# Nanobody substitutions against an Aeromicrobium lipoprotein

The target is a lipoprotein from an unclassified Aeromicrobium, possibly a single domain of it.

Target sequence: MRPALVTTIIVLGLALGACGDNKEDKMRTIDEVASQARRDIDALAARLGSDPEVREDVITDCTPGQKDSGKDLIYTIHVTIEPGAMDRLKGEIADDLKADGWTVKEDAGSDSVRFAKGDATMGAEVWEDLGKASVGGSGGCVK

Starting nanobody, numbered sequentially rather than by an antibody scheme: DVQLQASGGGSVQAGGSLRLSCVASQNVTDRYHMGWYRQVPGSQRERVALILGDEIHYAGSVEGRFTISRDNAKNSIYLQMNNLKPEDSAVYYCRASLFMSYWGQGTQVTVSS

Structure prediction before any mutation:
């Protein structure tokens, strides 16, 4: 007899407080920053489309060619989209991200929306005529 | 940051040709989504050509007439525009996009009938 296990999605409510040692709270590793950036970008990609394909996942110098400039994650996913993906991105997706502390950054292209939170950036470039989008960003430079 | 400089615009009669150039201040043409956009007054910038990895895509209105290409050694992309029509008149912008979007200053193309 095999009981069906329903995996409950545990919503980890992180209370981001200013408690604890100030020095330790300010120090973040590239691994921590990269893990958070991948989660945020993966979540955006999953809301925007399906069949994700990672195109870029690299930790690189913050200033190209300058080894002591710090490290940053560059992470880009392509997804398959349905018609109306841009409207959802500008509307309900952007509204949810604003409620989660993201701010919208202007982009002159009619096919793009960008977001920032602290040093992290992410966004999407939506190619409705191709049925695809690119979702990507950076976690911010870590020295 | 990456800076892009677009050039090669001008005035031409319908049926003519122009070649646009865009040079980047950094080596971005091999990894970034590289594209040409155009804008007429009162509209947003609309994509006309895109290099997406090894793929090249065109807007239907320019397919068969426009050719995008790149030269990674010169940090450049190009747009060869043949059989130009008055409706191709616009400011043309090059774009590099990956984790951020970088835009050129634009170059005016004017096609008279």
């Amino acid at each position: 007899m095999r009981p069906a296990l329903v995996t409950t999605i545990i919503v980890l409510g992180l209370a981001l407080g200013a408690c604890g040692d100030n020095k330790e709270d300010k120090m973040r590793t590239i691994d921590e920053v990269a893990s958070q950036a991948r989660r945020d970008i993966d979540a955006l990609a999953a809301r925007l489309g399906s069949d994700p394909e990672v195109r870029e996942d690299v930790i690189t110098d913050c200033t190209p060619g300058q080894k002591d400039s710090g490290k940053d994650l560059i992470y880009t996913i392509h997804v398959t989209i349905e018609p109306g993906a841009m409207d959802r991105l500008k509307g309900e997706i952007a509204d949810d991200l604003k409620a989660d502390g993201w701010t919208v950054k202007e982009d002159a292209g009619s096919d793009s929306v960008r977001f920032a939170k602290g040093d992290a950036t992410m966004g999407a470039e939506v190619w409705e005529d191709l049925g695809k989008a690119s979702v990507g960003g950076s976690g911010g430079c870590v020295k | 940051d990456v800076q892009l400089q677009a050039s090669g615009g001008g005035s031409v009669q319908a049926g003519g040709s122009l070649r646009l150039s865009c040079v980047a201040s950094q080596n971005v043409t091999d990894r970034y989504h590289m594209g040409w956009y155009r804008q007429v007054p009162g509209s947003q910038r609309e994509r006309v050509a895109l290099i997406l990895g090894d793929e090249i895509h065109y807007a239907g209105s320019v397919e068969g007439r426009f050719t995008i290409s790149r030269d990674n050694a010169k940090n450049s992309i190009y747009l060869q525009m043949n059989n130009l029509k008055p409706e191709d008149s616009a400011v043309y912008y090059c774009r590099a996009s990956l984790f951020m979007s970088y835009w050129g200053q634009g170059t005016q193309v004017t096609v008279s009938s």

All structures and binding effects described here are computed, and none has been measured.

## R31→K, L50→V, E55→Q and S101→G

With R31→K, L50→V, E55→Q and S101→G, the modelled interaction gets much weaker. The binder's R31 and E55 had formed salt bridges with target E56 and K132, its L50 had rested on W127, and its S101 had hydrogen-bonded to D107. All of these are lost, although K31 keeps the positive charge. The starting design remains the running best.

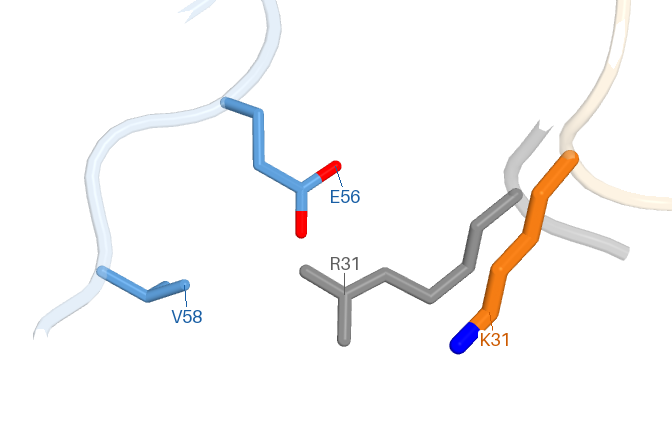
R31→K with target E56 and V58, showing the old side chain in gray, the new in orange and target residues in blue. Here and below, any dashes link polar atoms that lie close in one sampled model; the description keeps to bonds found in a majority of the models.

## S101→D

S101→D leaves the modelled interaction essentially unchanged and is not kept. This CDR3 position trades its hydrogen bond with target D107 for a salt bridge with R114. The new carboxylate also lies near target E125, so repulsion may offset the gain.

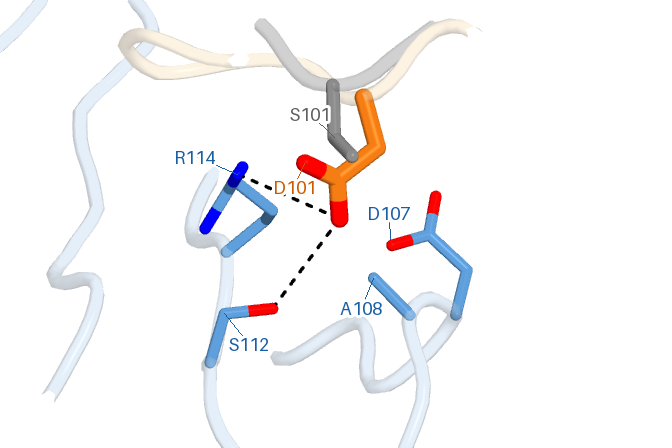
S101→D with target D107, S112 and R114.

## F99→Y

F99→Y strengthens the modelled interaction and becomes the running best. Both CDR3 rings lie against target I74, G137 and S138, where glycine leaves room for a flat side chain. Framework E46 gains a hydrogen bond to target S110, but the contacts give no direct explanation for the hydroxyl's benefit.

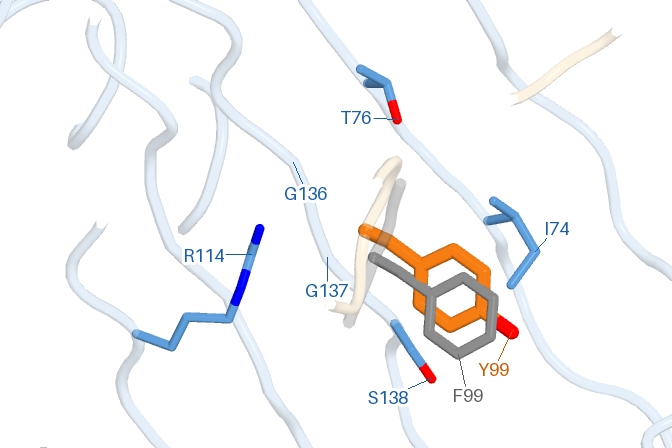
F99→Y with target I74, G137 and S138.

## Y32→D, H33→N and L98→F

Combining Y32→D, H33→N and L98→F weakens the modelled interaction, and the mutant is dropped. In CDR1, D32 adds a salt bridge to target R55, but N33 lacks the histidine's hydrogen bonds to H78 and E125. Binder residue 98 moves from target T76 toward R114 and G123–E125. The whole pose shifts, making blame hard to assign.

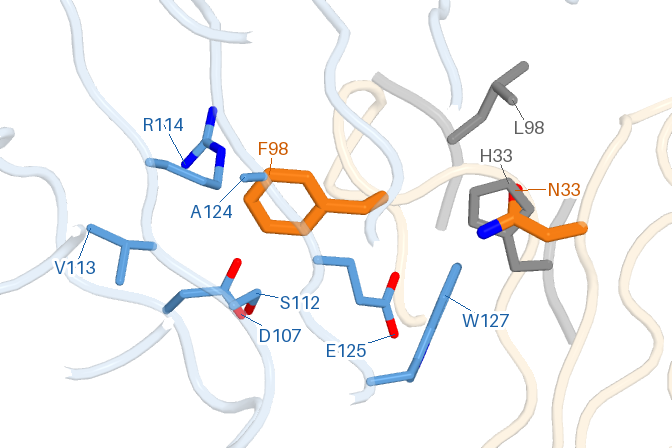
L98→F and H33→N with target R114, E125 and W127.

## M100→F

The modelled interaction gets weaker with M100→F, so methionine stays. It had no stable target contact, and the new CDR3 ring only grazes target R114. The binder's H33, R45 and E46 lose hydrogen bonds, suggesting an indirect disturbance.

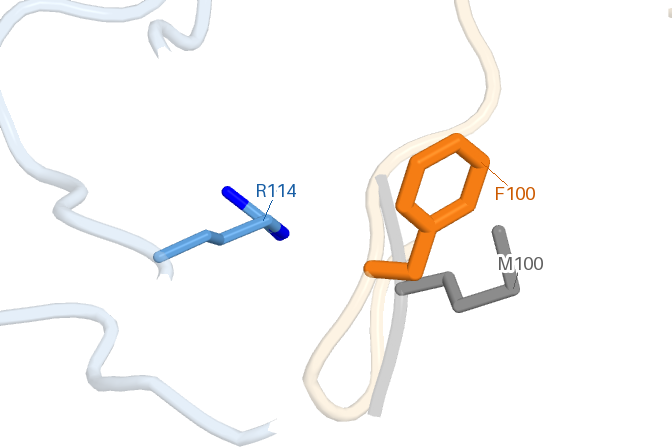
M100→F with target R114.

## Y32→D, H33→N and M100→F

Y32→D, H33→N and M100→F together give a weaker modelled interaction and are not retained. The binder's D32 again pairs with target R55, while N33 forfeits the bonds to H78 and E125 and F100 finds no lasting partner. The new salt bridge apparently cannot cover the losses.

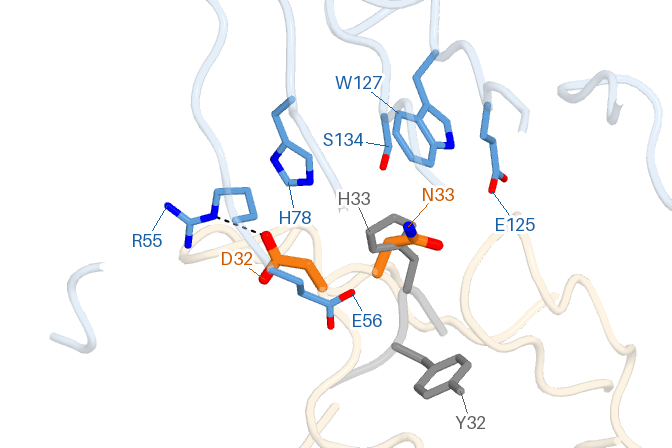
H33→N and Y32→D with target R55, E56, H78 and E125.

## H33→N

On its own, H33→N weakens the modelled interaction, and histidine is kept. The hydrogen bonds to target H78 and E125 disappear, and contact with W127 becomes marginal. In this background, the smaller amide seems unable to replace a ring that supplies both polar bonds and packing surface.

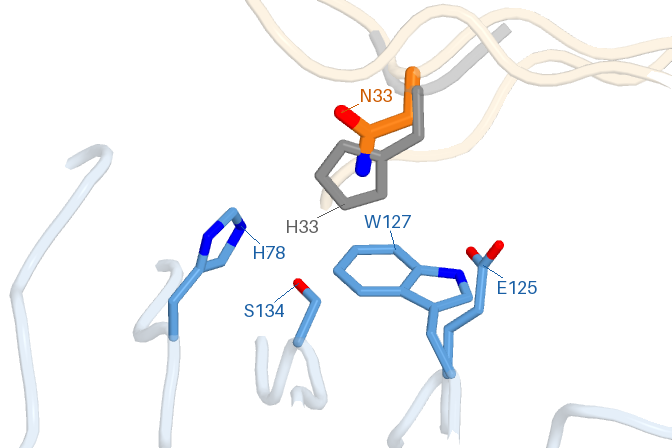
H33→N with target H78, E125 and W127.

## S101→H

S101→H makes no appreciable difference to the modelled interaction and is not adopted. Histidine preserves serine's hydrogen bond to target D107 and also leans against R114. As with aspartate, a new contact here brings no net gain.

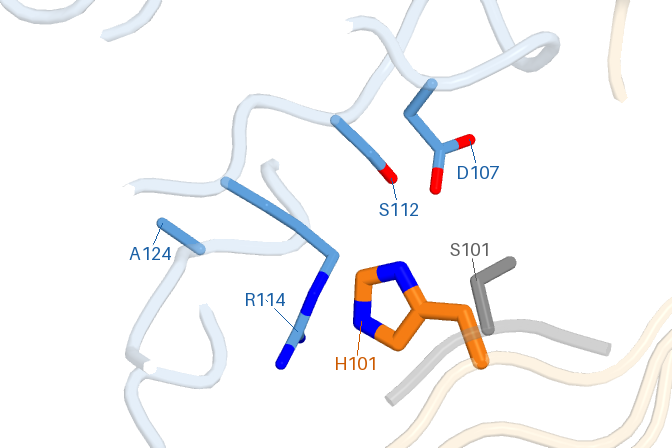
S101→H with target D107 and R114.

## R31→K, H33→I, L98→K and S101→W

The mutant carrying R31→K, H33→I, L98→K and S101→W has a weaker modelled interaction and is set aside. The binder's K98 takes over the salt bridge to target E56 from residue 31, and I33 touches W127 without histidine's hydrogen bonds. W101 spreads across target A108, S112 and R114, while binder R95 loses its salt bridge to D107. Added bulk may be displacing useful polar contacts.

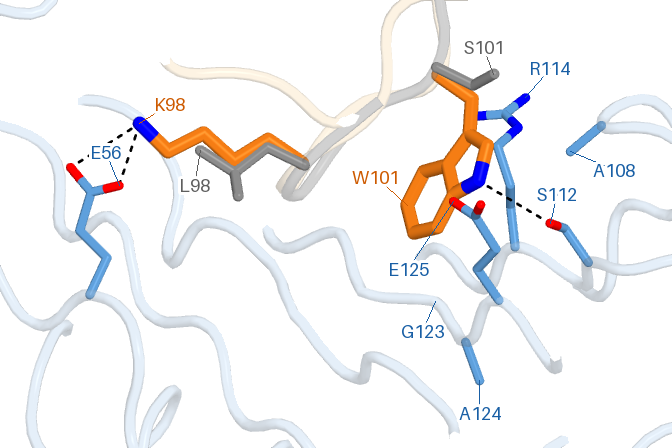
S101→W and L98→K with target E56, S112 and R114.

## H57→E

H57→E makes the modelled interaction weaker and is discarded. Both CDR2 side chains touch target L130, but a carboxylate is probably a poorer neighbour for leucine than a ring. Hydrogen bonds from binder H33 and R45 are also lost.

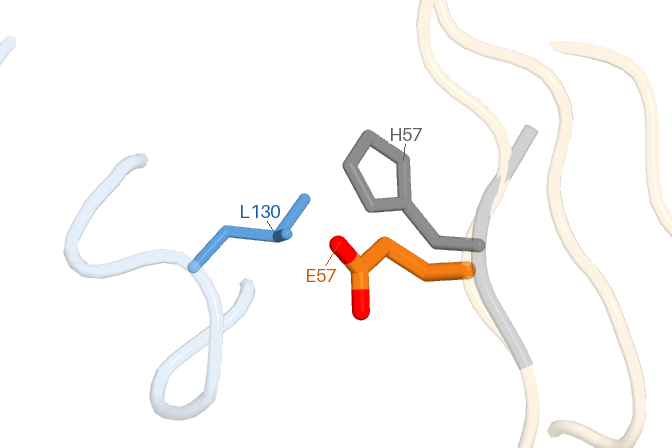
H57→E with target L130.

## L50→M, L52→P, R95→Y and L98→I

After L50→M, L52→P, R95→Y and L98→I, the modelled interaction is far weaker, and the running best stands. The complex cannot be placed reliably, so new contacts are unknown. Previously, the binder's leucines covered target W127, H78 and T76, and its R95 paired with D107, D111 and E125.

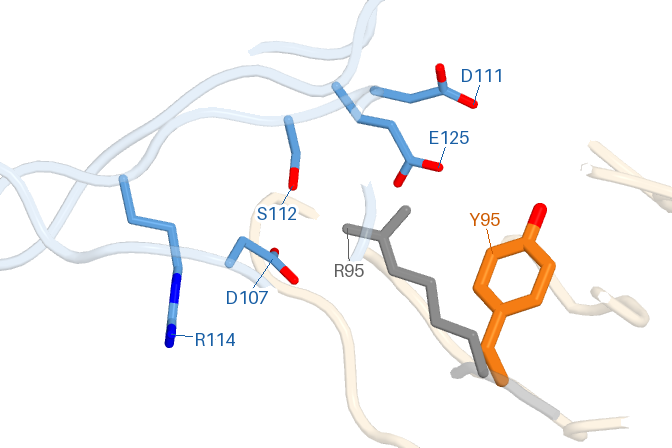
R95→Y with target D107, D111 and E125.

## R95→G

R95→G alone greatly weakens the modelled interaction, so arginine stays. Glycine removes the CDR3 salt bridges to target D107, D111 and E125 and the hydrogen bond to S112. Binder H33 and Y37 lose hydrogen bonds too. The arginine appears to anchor the nanobody on this acidic patch.

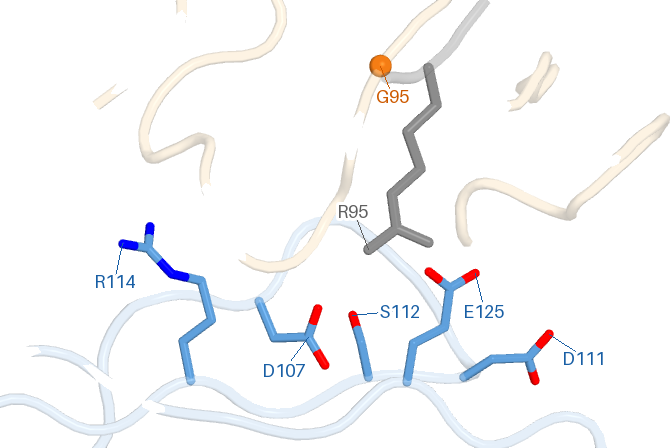
R95→G with target D107, D111, S112 and E125.

## Y32→D, I56→E, Y58→T and L98→F

With Y32→D, I56→E, Y58→T and L98→F, the modelled interaction gets stronger, and this mutant becomes the running best. Where tyrosine had no stable partner, binder D32 forms a salt bridge with target R55 and hydrogen-bonds to H78 and the E56 backbone. F98 leaves target T76 for G123 and E125. The binder's CDR2 positions 56 and 58 make no lasting contact before or after. D32 and F98 fared worse alongside N33, so context matters, and no single substitution can be credited.

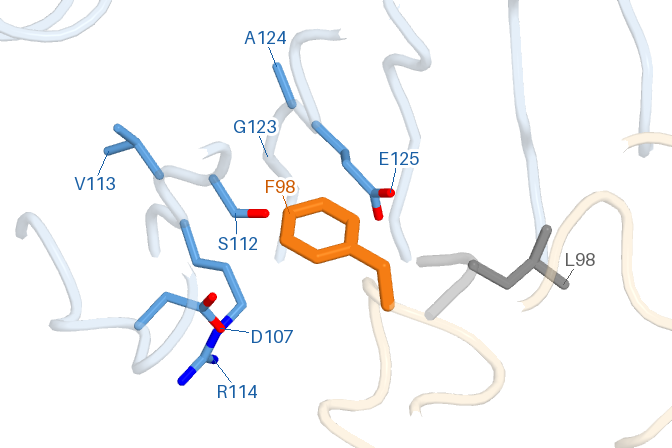
L98→F with target R114, G123 and E125.

## D32→L, H57→Y, F98→L and Y99→F

D32→L, H57→Y, F98→L and Y99→F leave the modelled interaction much weaker and are not carried forward. Binder L32 cannot reproduce aspartate's polar contacts, and L98 only brushes target I74 and T76. F99 shifts toward target R114, G123 and V135, while Y57 still meets L130. Losing the CDR1 salt bridge plausibly contributes.

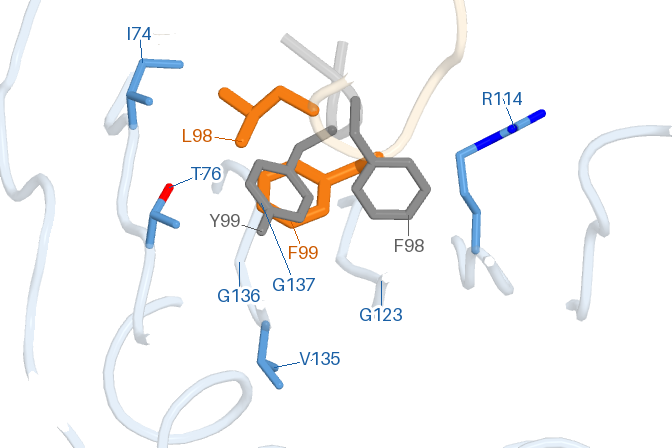
Y99→F and F98→L with target I74, T76, R114 and G123.

## T29→F, H33→N and L52→A

T29→F, H33→N and L52→A yield a stronger modelled interaction and a new running best. Binder N33 gives up histidine's bond to target E125 but now hydrogen-bonds to H78 and S134 while touching W127. A52 keeps contact with target W127 and releases H78; residue 29 has no stable contact in either form. Asparagine was unfavorable alone in the earlier background, so the smaller residue at 52 may give it room, though no mutant isolates this.

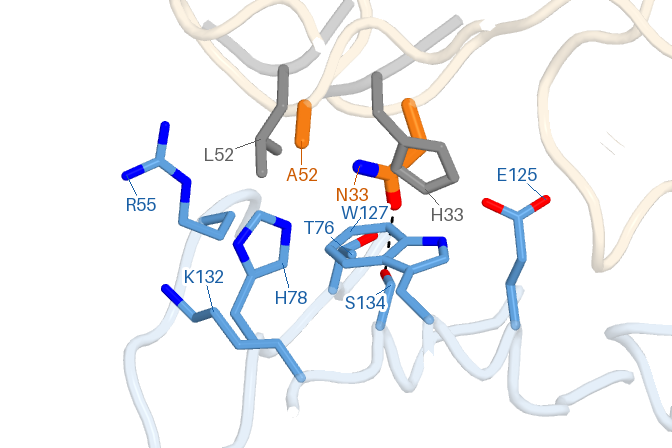
H33→N and L52→A with target H78, W127 and S134.

## A52→F, G53→P, Y99→F and S101→T

The modelled interaction weakens sharply with A52→F, G53→P, Y99→F and S101→T, and none is kept. Binder F52 reaches target H78 as well as W127, and N33 loses its bond to S134, consistent with crowding. P53, like glycine, only skims target R55. F99 leaves target I74 and G137 for G123 and V135, and T101 loosens from R114.

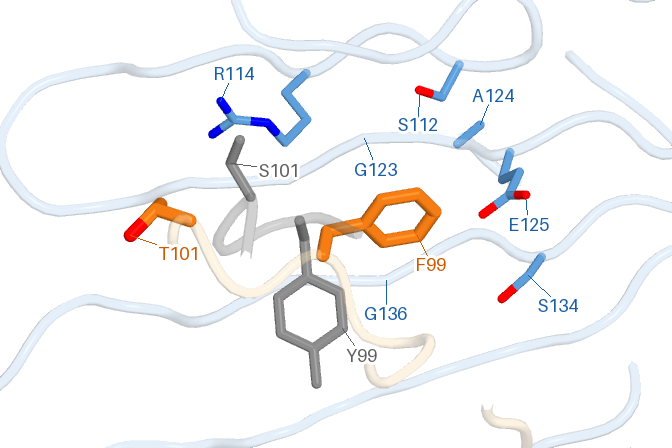
Y99→F and S101→T with target R114, G123 and G136.

## Q26→P, D54→M and Y99→G

Q26→P, D54→M and Y99→G weaken the modelled interaction, leaving the running best in place. Binder G99 makes a backbone hydrogen bond to target T121 but has no ring to cover I74, G136 and G137, a likely cost. P26 retains little of glutamine's contact with target P64, and M54 loses aspartate's faint contact with R55.

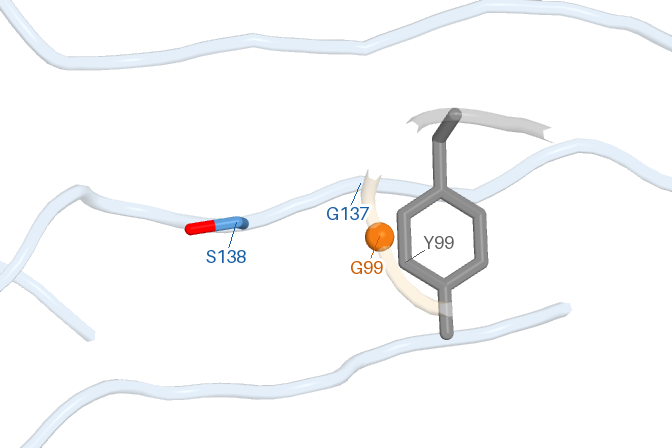
Y99→G with target G137 and S138, the old binder laid onto the new pose.

## The best design

The overall best carries T29→F, Y32→D, H33→N, L52→A, I56→E, Y58→T, L98→F and F99→Y. Its modelled interaction is far stronger than the starting design's, and its interface is predicted with confidence.

Final sequence: DVQLQASGGGSVQAGGSLRLSCVASQNVFDRDNMGWYRQVPGSQRERVALIAGDEEHTAGSVEGRFTISRDNAKNSIYLQMNNLKPEDSAVYYCRASFYMSYWGQGTQVTVSS

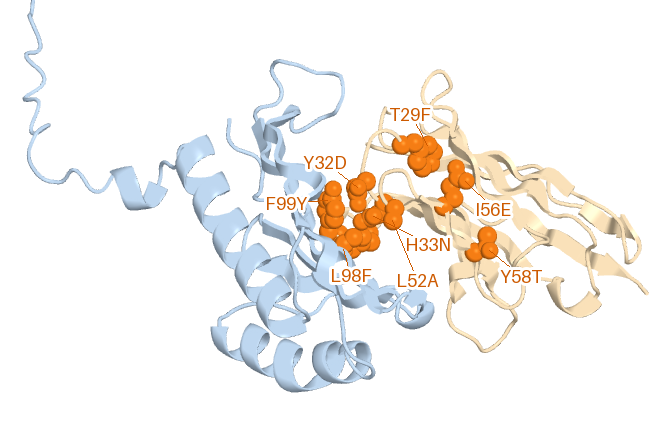
The final complex, with the target in pale blue, the binder in pale orange and side chains that differ from the start as orange spheres.

## What the target wants from a binder

The predictions most clearly favor arginine at binder position 95, facing target D107, D111 and E125. Framework Y37 and R47 also engage this acidic region, and R45 makes backbone hydrogen bonds with the target's A108–S110 loop. In CDR3, the favored side chains are aromatic: F98 over target G123–E125 and Y99 over I74, G136 and G137.

In CDR1, the better models pair D32 with target R55 and place a hydrogen-bonding residue at 33. Histidine suits the earlier background, while asparagine is favored only in the combination that includes A52. Binder L50, A52 and H57 cover target W127 and L130.

The predictions argue against removing R95 or introducing glutamate at 57 or phenylalanine at 100. Aspartate or histidine at 101 adds nothing. Leucine at 32, phenylalanine at 52 and glycine at 99 also warrant caution, although each appears only in combination with other substitutions.